Mutating an antibody Fv against a Sphingomonas PqqD family protein

The target was a PqqD family protein from Sphingomonas.

Target sequence: MNALTARRLPGLVEAEIDGELVALHIENGTCYSFNATAAHIWALLDRPRSVADICAALTADFDVDPATCGDQVVLLLRDLQKDGLAVLEGDQAASASR

Starting Fv (heavy chain H: and light chain L:, each numbered sequentially): VH: QVQLQESGAELVRPGASVKLSCKASGYTSTNSKFNWVKQRPGQGLEWIGNINSDSGRTNYNQKFKDKATLTVDKSSNTAYIQLSSPTSEDSAVYYCTRGMYLVRYWGQGTTLTVSA VL: DIQLTQSPALMSASPGEKVTMTCSASSSVIVVYWYQQKPRSSPKPWIYLTDDLSSGVPARFSGSGSGTSYSLTISSMEAEDAATYYCQQVNNGVWTFGGGTKLELK

Predicted complex (target, then binder):
């Protein structure tokens, strides 16, 4: 899990509206709204980031449970990948030995 | 876009309780924390503690547990630090910080002078 | 608790000189942060997450390290780089600062 990394894919136009981050996918027209934690993670993904580094950043400035942070970040990153907004690397493929 | 406005410089006599403030403006986020940092003249940075801006939950450096009391007014998005029984060792600049997105914002600092 | 030791406490460099300063942790940390502070000013975030430059920081700065050993490097000293640099870590919400490295222009 600590070796798992993510980066965002291009294609969004972002604006801050009423204190929230809102993004529009240029090609498919989908609109996304990010809460504060998700917006923080999204901003971090302008470069490849490990789940461990993302959690270090979140726990530094937010009251986030360190014991569950990694799993919650992975869930968000997988949702972003499912929507074509991010790609994950260093994945669970090593678990194919089971 | 986030700004932290700290209260003005204070000159107090020993033993006179003092309360400093830090107002965050711009984007506000639930579950984020204010942190307080002390710096005496010519010295390094010391972390005092933090307070959750929504719940009011605090975490203190043990060194400051009996000296500092952190509070927050959620409706005005303002954090406070109260210093009990100040001595000359409490003369310092007090900074507040708050993280938003990729940026950790720092206030300009409040100079507290405790007269001898 | 984790302690951060910065070395050297004081150093000088001439314009154009390569500068390296270190931050050692008493036990392994995931990342460190660096701050630049000039007299009569608040600390400025300088490097976050070990190696990521804060907005507006010149490209001559870099950060590196892992585990217990971290460093800040200036590839070519400029007069404006004279300042005190602090490293920081966060563990379970507790902040720790190093003692600082004062960098002077020679």
């Amino acid at each position: 899990m600590n070796a798992l990394t993510a980066r965002r894919l291009p294609g969004l136009v972002e604006a801050e509206i009423d204190g929230e981050l809102v993004a529009l996918h240029i090609e498919n027209g989908t609109c996304y709204s990010f809460n504060a934690t998700a917006a923080h993670i999204w901003a971090l993904l302008d470069r490849p980031r490990s789940v461990a580094d993302i959690c270090a950043a979140l726990t530094a400035d937010f009251d986030v449970d360190p014991a569950t942070c990694g799993d919650q970040v992975v869930l968000l990153l997988r949702d972003l990948q499912k929507d074509g907004l991010a790609v994950l690397e260093g994945d669970q493929a090593a678990s194919a030995s089971r | 876009q986030v700004q932290l406005q700290e209260s003005g410089a204070e000159l107090v006599r020993p033993g006179a309780s003092v309360k400093l403030s830090c107002k965050a403006s711009g984007y506000t986020s639930t579950n984020s924390k204010f942190n307080w940092v002390k710096q005496r003249p010519g010295q390094g940075l010391e972390w005092i503690g933090n307070i959750n801006s929504d719940s009011g939950r605090t975490n203190y450096n043990q060194k400051f547990k009996d000296k500092a009391t952190l509070t927050v007014d959620k409706s005005s998005n303002t954090a406070y630090i109260q210093l009990s029984s100040p001595t000359s060792e409490d003369s310092a600049v007090y900074y507040c910080t708050r993280g938003m997105y990729l940026v950790r914002y720092w206030g300009q600092g409040t100079t507290l002078t405790v007269s001898a | 608790d984790i302690q951060l030791t910065q070395s050297p406490a004081l150093m000088s460099a001439s314009p154009g000189e390569k500068v390296t300063m270190t931050c050692s942790a008493s036990s392994s940390v995931i990342v460190v942060y660096w701050y630049q502070q000039k007299p009569r000013s608040s600390p400025k975030p300088w490097i976050y997450l070990t190696d990521d430059l804060s907005s507006g920081v010149p490209a001559r700065f870099s950060g590196s390290g892992s585990g217990t050993s971290y460093s800040l490097t200036i590839s070519s000293m400029e007069a404006e780089d004279a300042a005190t640099y602090y490293c920081q870590q966060v563990n379970n919400g507790v902040w720790t600062f190093g003692g600082g490295t004062k960098l002077e222009l020679k």

All structures and binding outcomes here were computational predictions, not experimental measurements.

The first variant, H:N31T with L:V31Y and L:N92W, was expected to weaken binding greatly. In CDR-H1, H:Asn31 had hydrogen-bonded to the backbone of target Asp63, while L:Val31 and L:Asn92 only grazed the target. The variant could not be placed reliably, so crowding by the new aromatic rings was only one possible explanation.

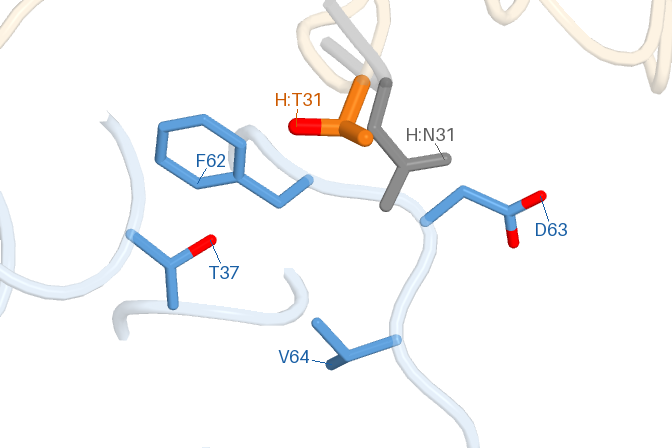
H:N31T near target Phe62 and Asp63, with the old side chain in gray, the new one in orange and target residues in blue. Throughout, dashed lines are the polar contacts of just the one model drawn; a bond that most other predictions lack is treated as absent in the text.

Versus the working design, still the starting Fv, the H:Y101N plus L:D52N variant was predicted to be the weaker binder. H:Tyr101 in CDR-H3 had rested on the target helix at Ala39 and His40, and L:Asp52 in CDR-L2 had formed salt bridges with target Arg47 and Arg49. No dependable pose emerged, but losing either the ring or the charge could have hurt.

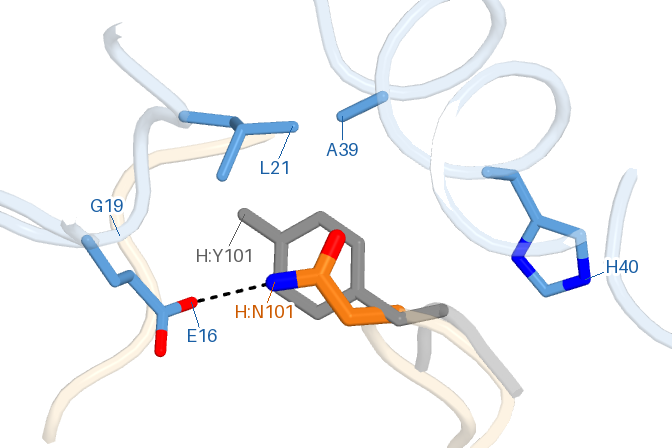
H:Y101N beside target Ala39 and His40.

According to the prediction, the H:K33R variant bound about as well as the working design. The lysine had hydrogen-bonded to the backbone of target Thr59 and Asp61. Arginine engaged the backbone at Thr59, Ala60 and Phe62 and paired with Asp63, but let go of Asp61, while H:Asn31 lost a backbone hydrogen bond. Gains and losses apparently balanced, and lysine stayed.

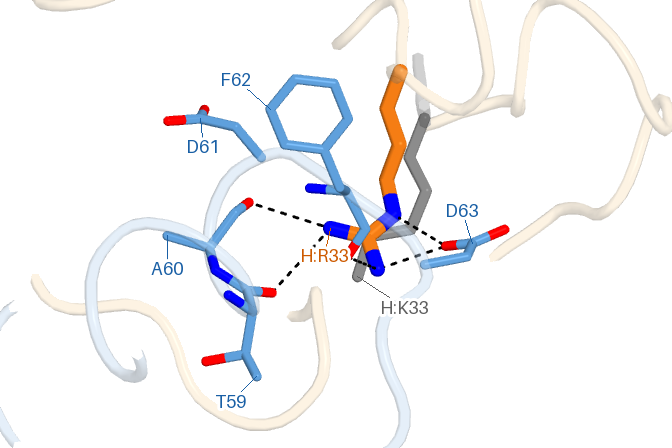
H:K33R with target Thr59 through Asp63.

H:R104K with L:L49G was expected to weaken binding sharply. H:Arg104 had formed a salt bridge with target Asp61, and L:Leu49 had leaned on target Arg49. Lysine kept the charge with less reach, and glycine removed a side chain altogether. Without a credible pose, neither could be singled out.

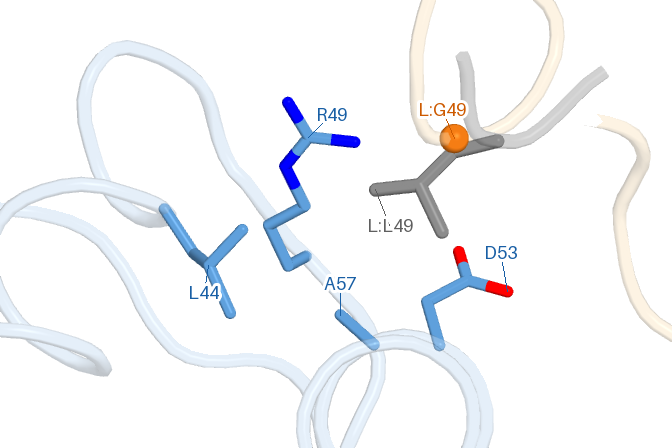
L:L49G among target Leu44, Arg49, Asp53 and Ala57.

Versus the working design, the H:S32N plus H:Y101F variant was probably the weaker binder in the model. H:Ser32 had sat against target Phe62, where asparagine might have needed more room. Phenylalanine kept the ring that had covered target Ala39 and His40 and dropped only the hydroxyl. The new pose was too uncertain to explain the loss.

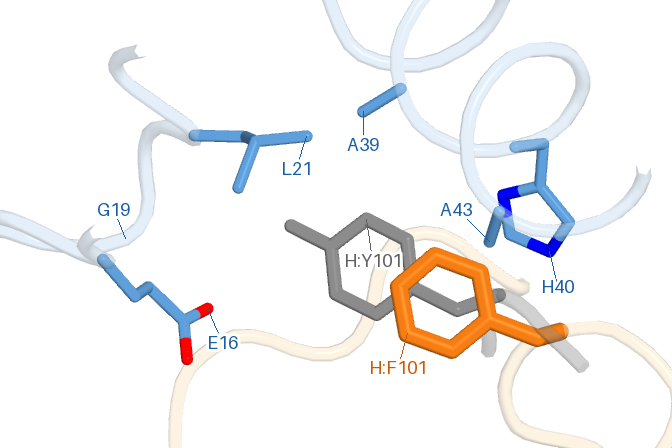
H:Y101F near target Ala39, His40 and Ala43.

According to the prediction, the variant with H:S29F, L:Y33I and L:V90F bound far worse than the working design. H:Ser29 had touched target Phe62, L:Val90 had packed against target Ala60, and L:Tyr33 had skimmed the same helix. Rings in place of small side chains may have pushed the surfaces apart, though no reliable structure confirmed it.

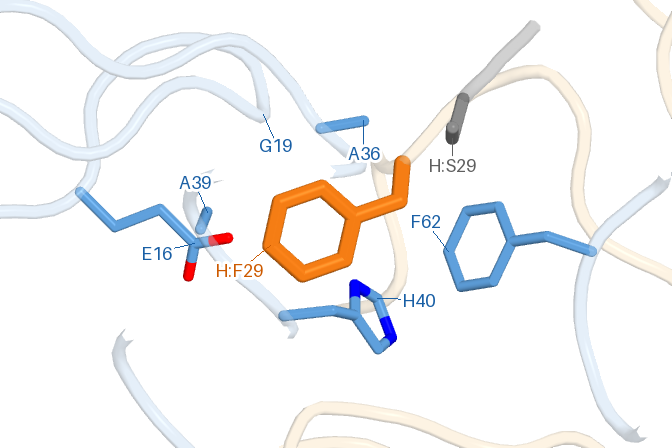
H:S29F near target Ala36, His40 and Phe62.

H:N31D alone was expected to weaken binding. Aspartate is nearly the shape of asparagine, but it removed a side-chain hydrogen-bond donor and put a negative charge beside target Asp63. Repulsion from this acidic loop was a reasonable inference, although the new contacts could not be established.

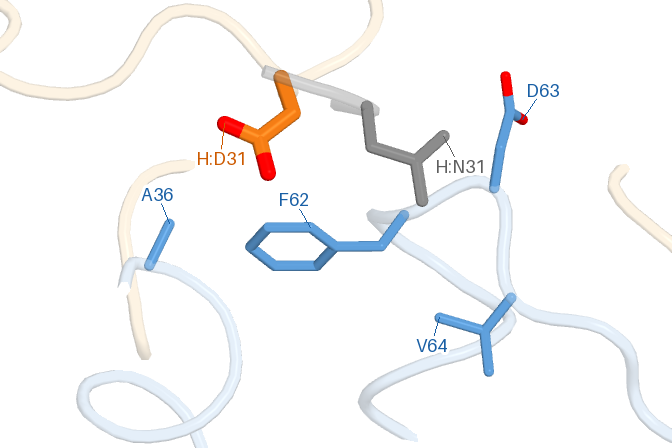
H:N31D beside target Phe62, Asp63 and Val64.

Versus the working design, the variant combining H:Y27W, H:G99Y and H:R104N was predicted to be a much weaker binder. H:Tyr27 had lain over target Gly19, and H:Gly99 had brushed target Asp61. Both grew larger, while asparagine could not replace the salt bridge from H:Arg104 to Asp61. No trustworthy pose separated these effects.

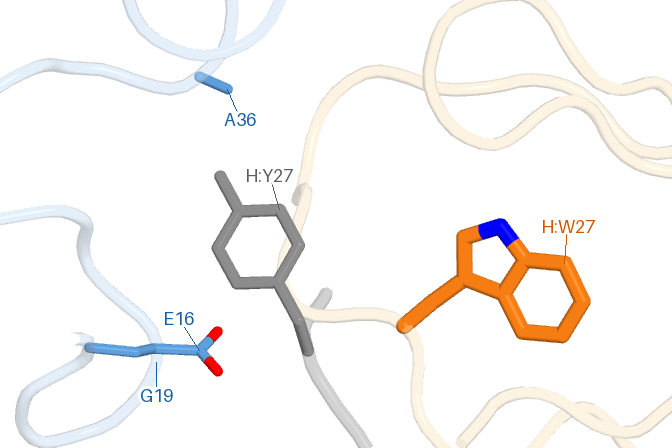
H:Y27W near target Glu16, Gly19 and Ala36.

According to the prediction, the L:I30L plus L:D52I variant bound far worse than the working design. Leucine was a mild change to a CDR-L1 contact with target Ala52. Isoleucine at L:52 offered only hydrocarbon to target Arg47 and Arg49, making it the likelier culprit, though the mutations were not separated and the pose was unresolved.

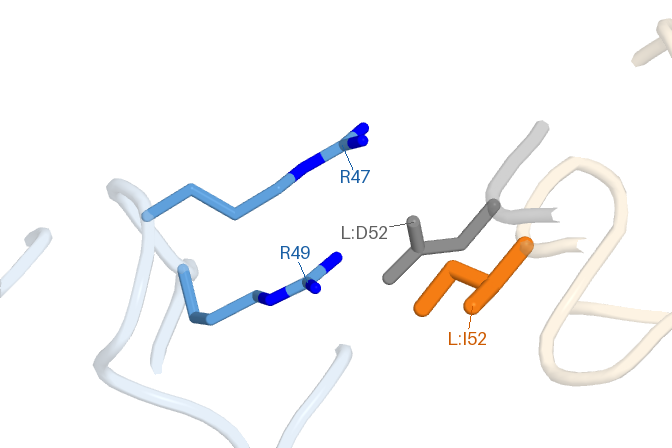
L:D52I facing target Arg47 and Arg49.

L:I30T was expected to leave binding about as it was. Threonine, also beta-branched, packed against target Ala52 as isoleucine had, which suggested this contact did not need the larger hydrophobe. The working design kept isoleucine.

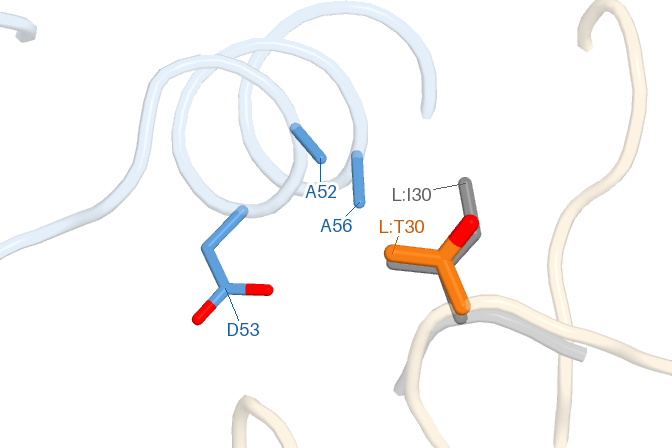
L:I30T beside target Ala52, Asp53 and Ala56.

Versus the working design, the H:Y101N plus L:D51K variant was modelled as a much weaker binder. It removed the ring from target Ala39 and His40 and reversed the charge of L:Asp51, which had paired with target Arg47. No firm pose resulted. H:Y101N had fared less badly alongside L:D52N, hinting that lysine facing arginine was especially costly.

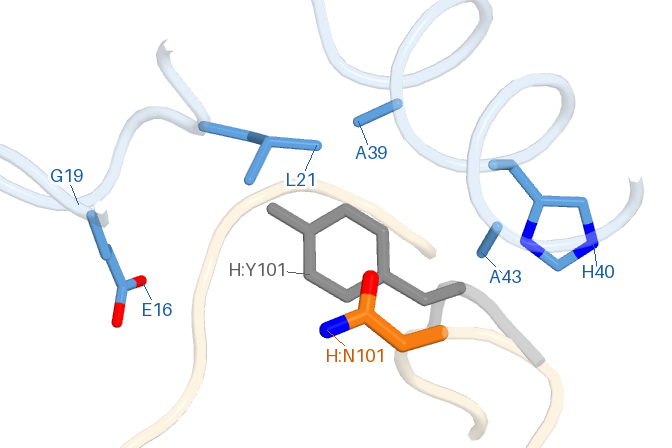
H:Y101N with target Leu21, Ala39, His40 and Ala43.

According to the prediction, the H:L102P variant bound better, and it became the working design. Leucine had packed against target Ala43 and Leu44, whereas proline made no lasting contact. Instead, H:Tyr101 moved from target Ala39 toward Leu44 and hydrogen-bonded to Asp46, and H:Asn31 traded its hydrogen bonds with target Asp63 for packing on Phe62. Proline restricts the backbone, so it may have helped by shaping CDR-H3.

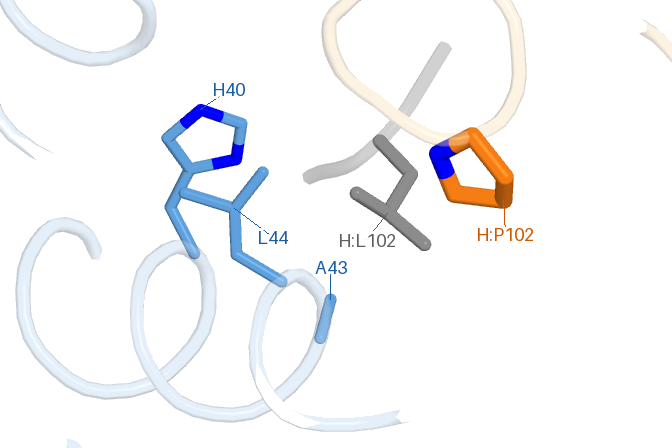
H:L102P near target His40, Ala43 and Leu44.

H:N31M with H:R104K was expected to weaken binding greatly. Methionine replaced the asparagine now resting on target Phe62, and lysine replaced the arginine paired with target Asp61. The pose was undetermined, but this second setback involving H:R104K suggested, without proving, that positive charge alone was not enough there.

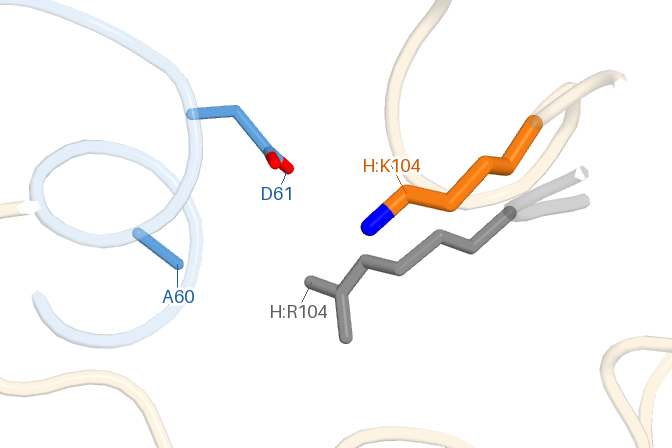
H:R104K beside target Ala60 and Asp61.

Versus the working design, the variant with H:K33W, H:Y101L and L:Y33I was predicted to be far weaker. H:Lys33 by now formed a salt bridge with target Asp63, and H:Tyr101 hydrogen-bonded to target Asp46 and Arg49. Tryptophan and leucine could not reproduce those interactions, and L:Tyr33 lost its ring beside target Ala56, Ala57 and Ala60. No convincing pose showed which mattered most.

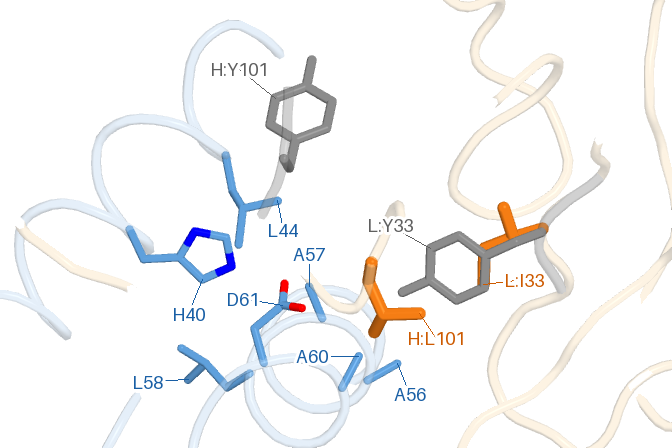
H:Y101L and L:Y33I laid onto the earlier design's pose, near target Leu44, Ala57, Ala60 and Asp61.

According to the prediction, the variant with H:K33R, H:G99V and H:V103H bound better, and all three were carried forward. Arginine kept the lysine's salt bridge to target Asp63 and added backbone hydrogen bonds to Thr59 and Ala60. Valine packed against target Asp61, which glycine had hardly reached, while H:103 made no steady contact before or after. H:Tyr101 also switched its hydrogen bonds to target Ala57 and Asp61. H:K33R alone had been neutral in the starting Fv, so the gain could not simply be assigned to it.

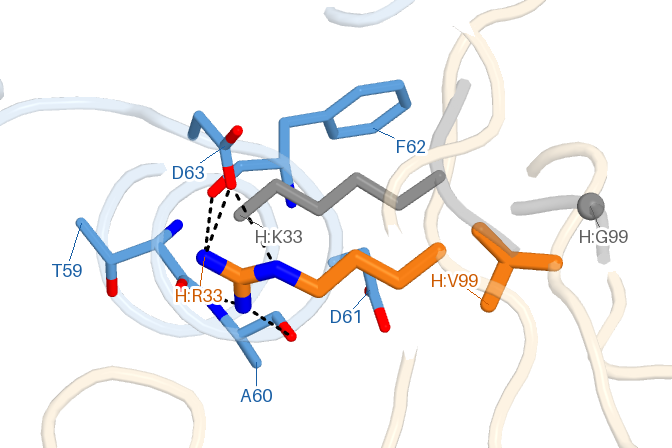
H:K33R and H:G99V with target Thr59 through Asp63.

H:Y101F with L:L49R was expected to weaken binding sharply. H:Tyr101 had been nestled among target His40, Ala43, Leu44, Ala57, Asp61 and Phe62. Phenylalanine, lacking the hydroxyl, lost the hydrogen bonds and kept only His40. The arginine at L:49 lay against target Leu44 rather than Arg49, and the whole pose shifted. The missing hydroxyl or repulsion from the target's arginines could have been responsible.

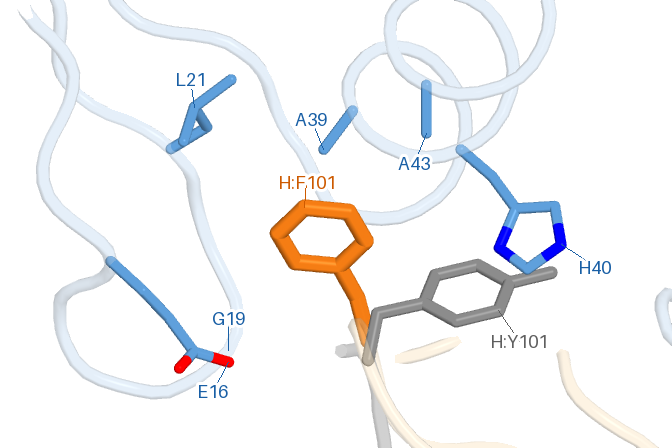
H:Y101F near target Ala39, His40 and Ala43, with the old binder laid onto the new pose.

Versus the working design, the H:M100H plus H:Y101R variant was predicted to be the stronger binder, and it took over that role. Arginine gave up the tyrosine's hydrogen bonds to target Ala57 and Asp61, lay along Ala39, His40 and Ala43, and formed a salt bridge with Glu16 on a target strand. H:His100 just reached Glu16, where methionine had made no stable contact. H:Pro102 now packed against target Ala43 and Leu44, and H:Tyr27 picked up Asp18. The new charge pair was a plausible source of the gain, but neither mutation was tried alone.

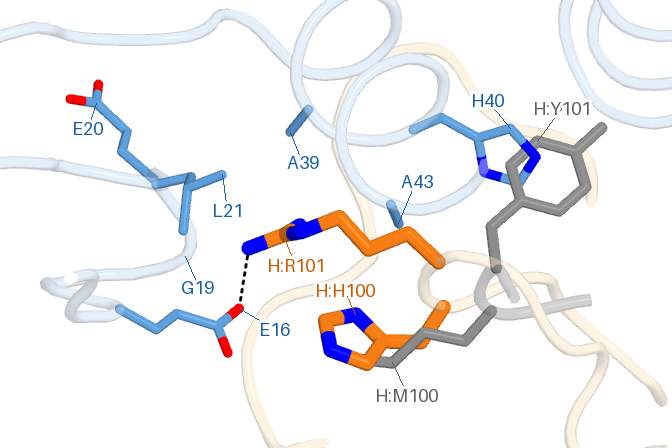
H:Y101R and H:M100H with target Glu16, Ala39, His40 and Ala43.

According to the prediction, the H:N31F plus L:D52Y variant bound worse than the working design. Phenylalanine only grazed target Phe62, much as asparagine had. Tyrosine stayed against target Arg47 and Arg49 and hydrogen-bonded to Asp46, but forfeited the aspartate's salt bridges. L:Asp51 paired with Arg49, apparently without making up the difference, and H:Tyr27 lost target Asp18.

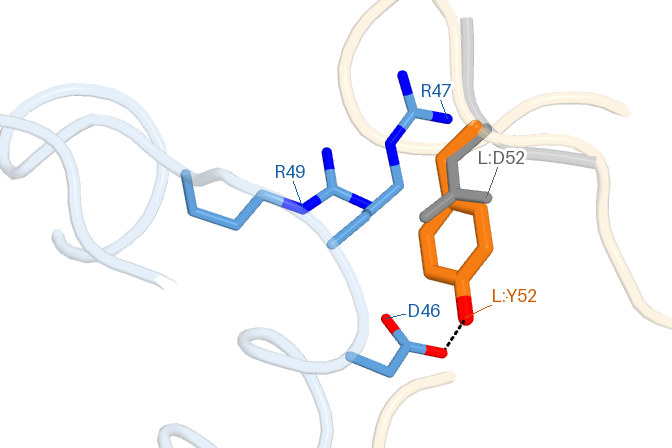
L:D52Y with target Asp46, Arg47 and Arg49.

The best design overall therefore carried H:K33R, H:G99V, H:M100H, H:Y101R, H:L102P and H:V103H, with the light chain unchanged. It was predicted to bind far better than the starting Fv, with a confidently modelled interface.

Final sequence: VH: QVQLQESGAELVRPGASVKLSCKASGYTSTNSRFNWVKQRPGQGLEWIGNINSDSGRTNYNQKFKDKATLTVDKSSNTAYIQLSSPTSEDSAVYYCTRVHRPHRYWGQGTTLTVSA VL: DIQLTQSPALMSASPGEKVTMTCSASSSVIVVYWYQQKPRSSPKPWIYLTDDLSSGVPARFSGSGSGTSYSLTISSMEAEDAATYYCQQVNNGVWTFGGGTKLELK

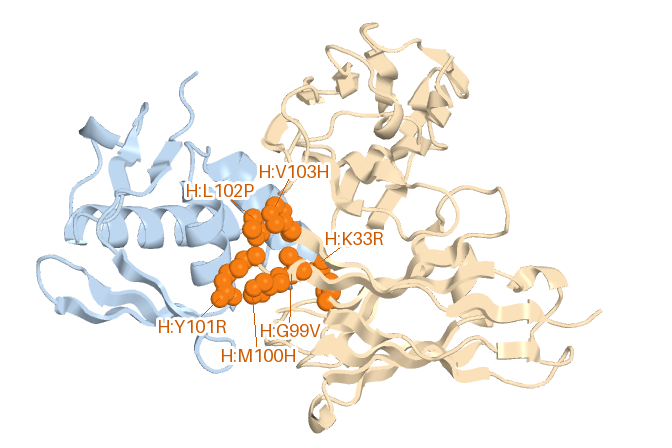
The final complex, with the target in pale blue, the binder in pale orange and side chains that differ from the start as orange spheres.

For this target, the predictions favored complementary charges around modest packing contacts. The target's acidic stretch at Asp61 and Asp63 was met by H:Arg104 and H:Arg33, the latter also hydrogen-bonding to the backbone, with H:Asn52 as another polar partner for Asp63. Target Glu16 suited a long cation at H:101 that could also lie along the neighboring helix. Target Arg47 and Arg49 called for the opposite charge, supplied by L:Asp52.

For packing, the predictions favored compact side chains: H:Pro102 at target Ala43 and Leu44, H:Val99 and H:Ser32 around Phe62, and L:Val90 at Ala60. H:Tyr27 covered target Asp18 and Gly19, and L:30 accepted isoleucine or threonine. They argued against an acid at H:31, positive charge at L:49 or L:51, replacing L:Asp52 or H:Arg104, and putting large rings in place of small interface residues. Only the first of those warnings came from an isolated mutation, so the others were less certain.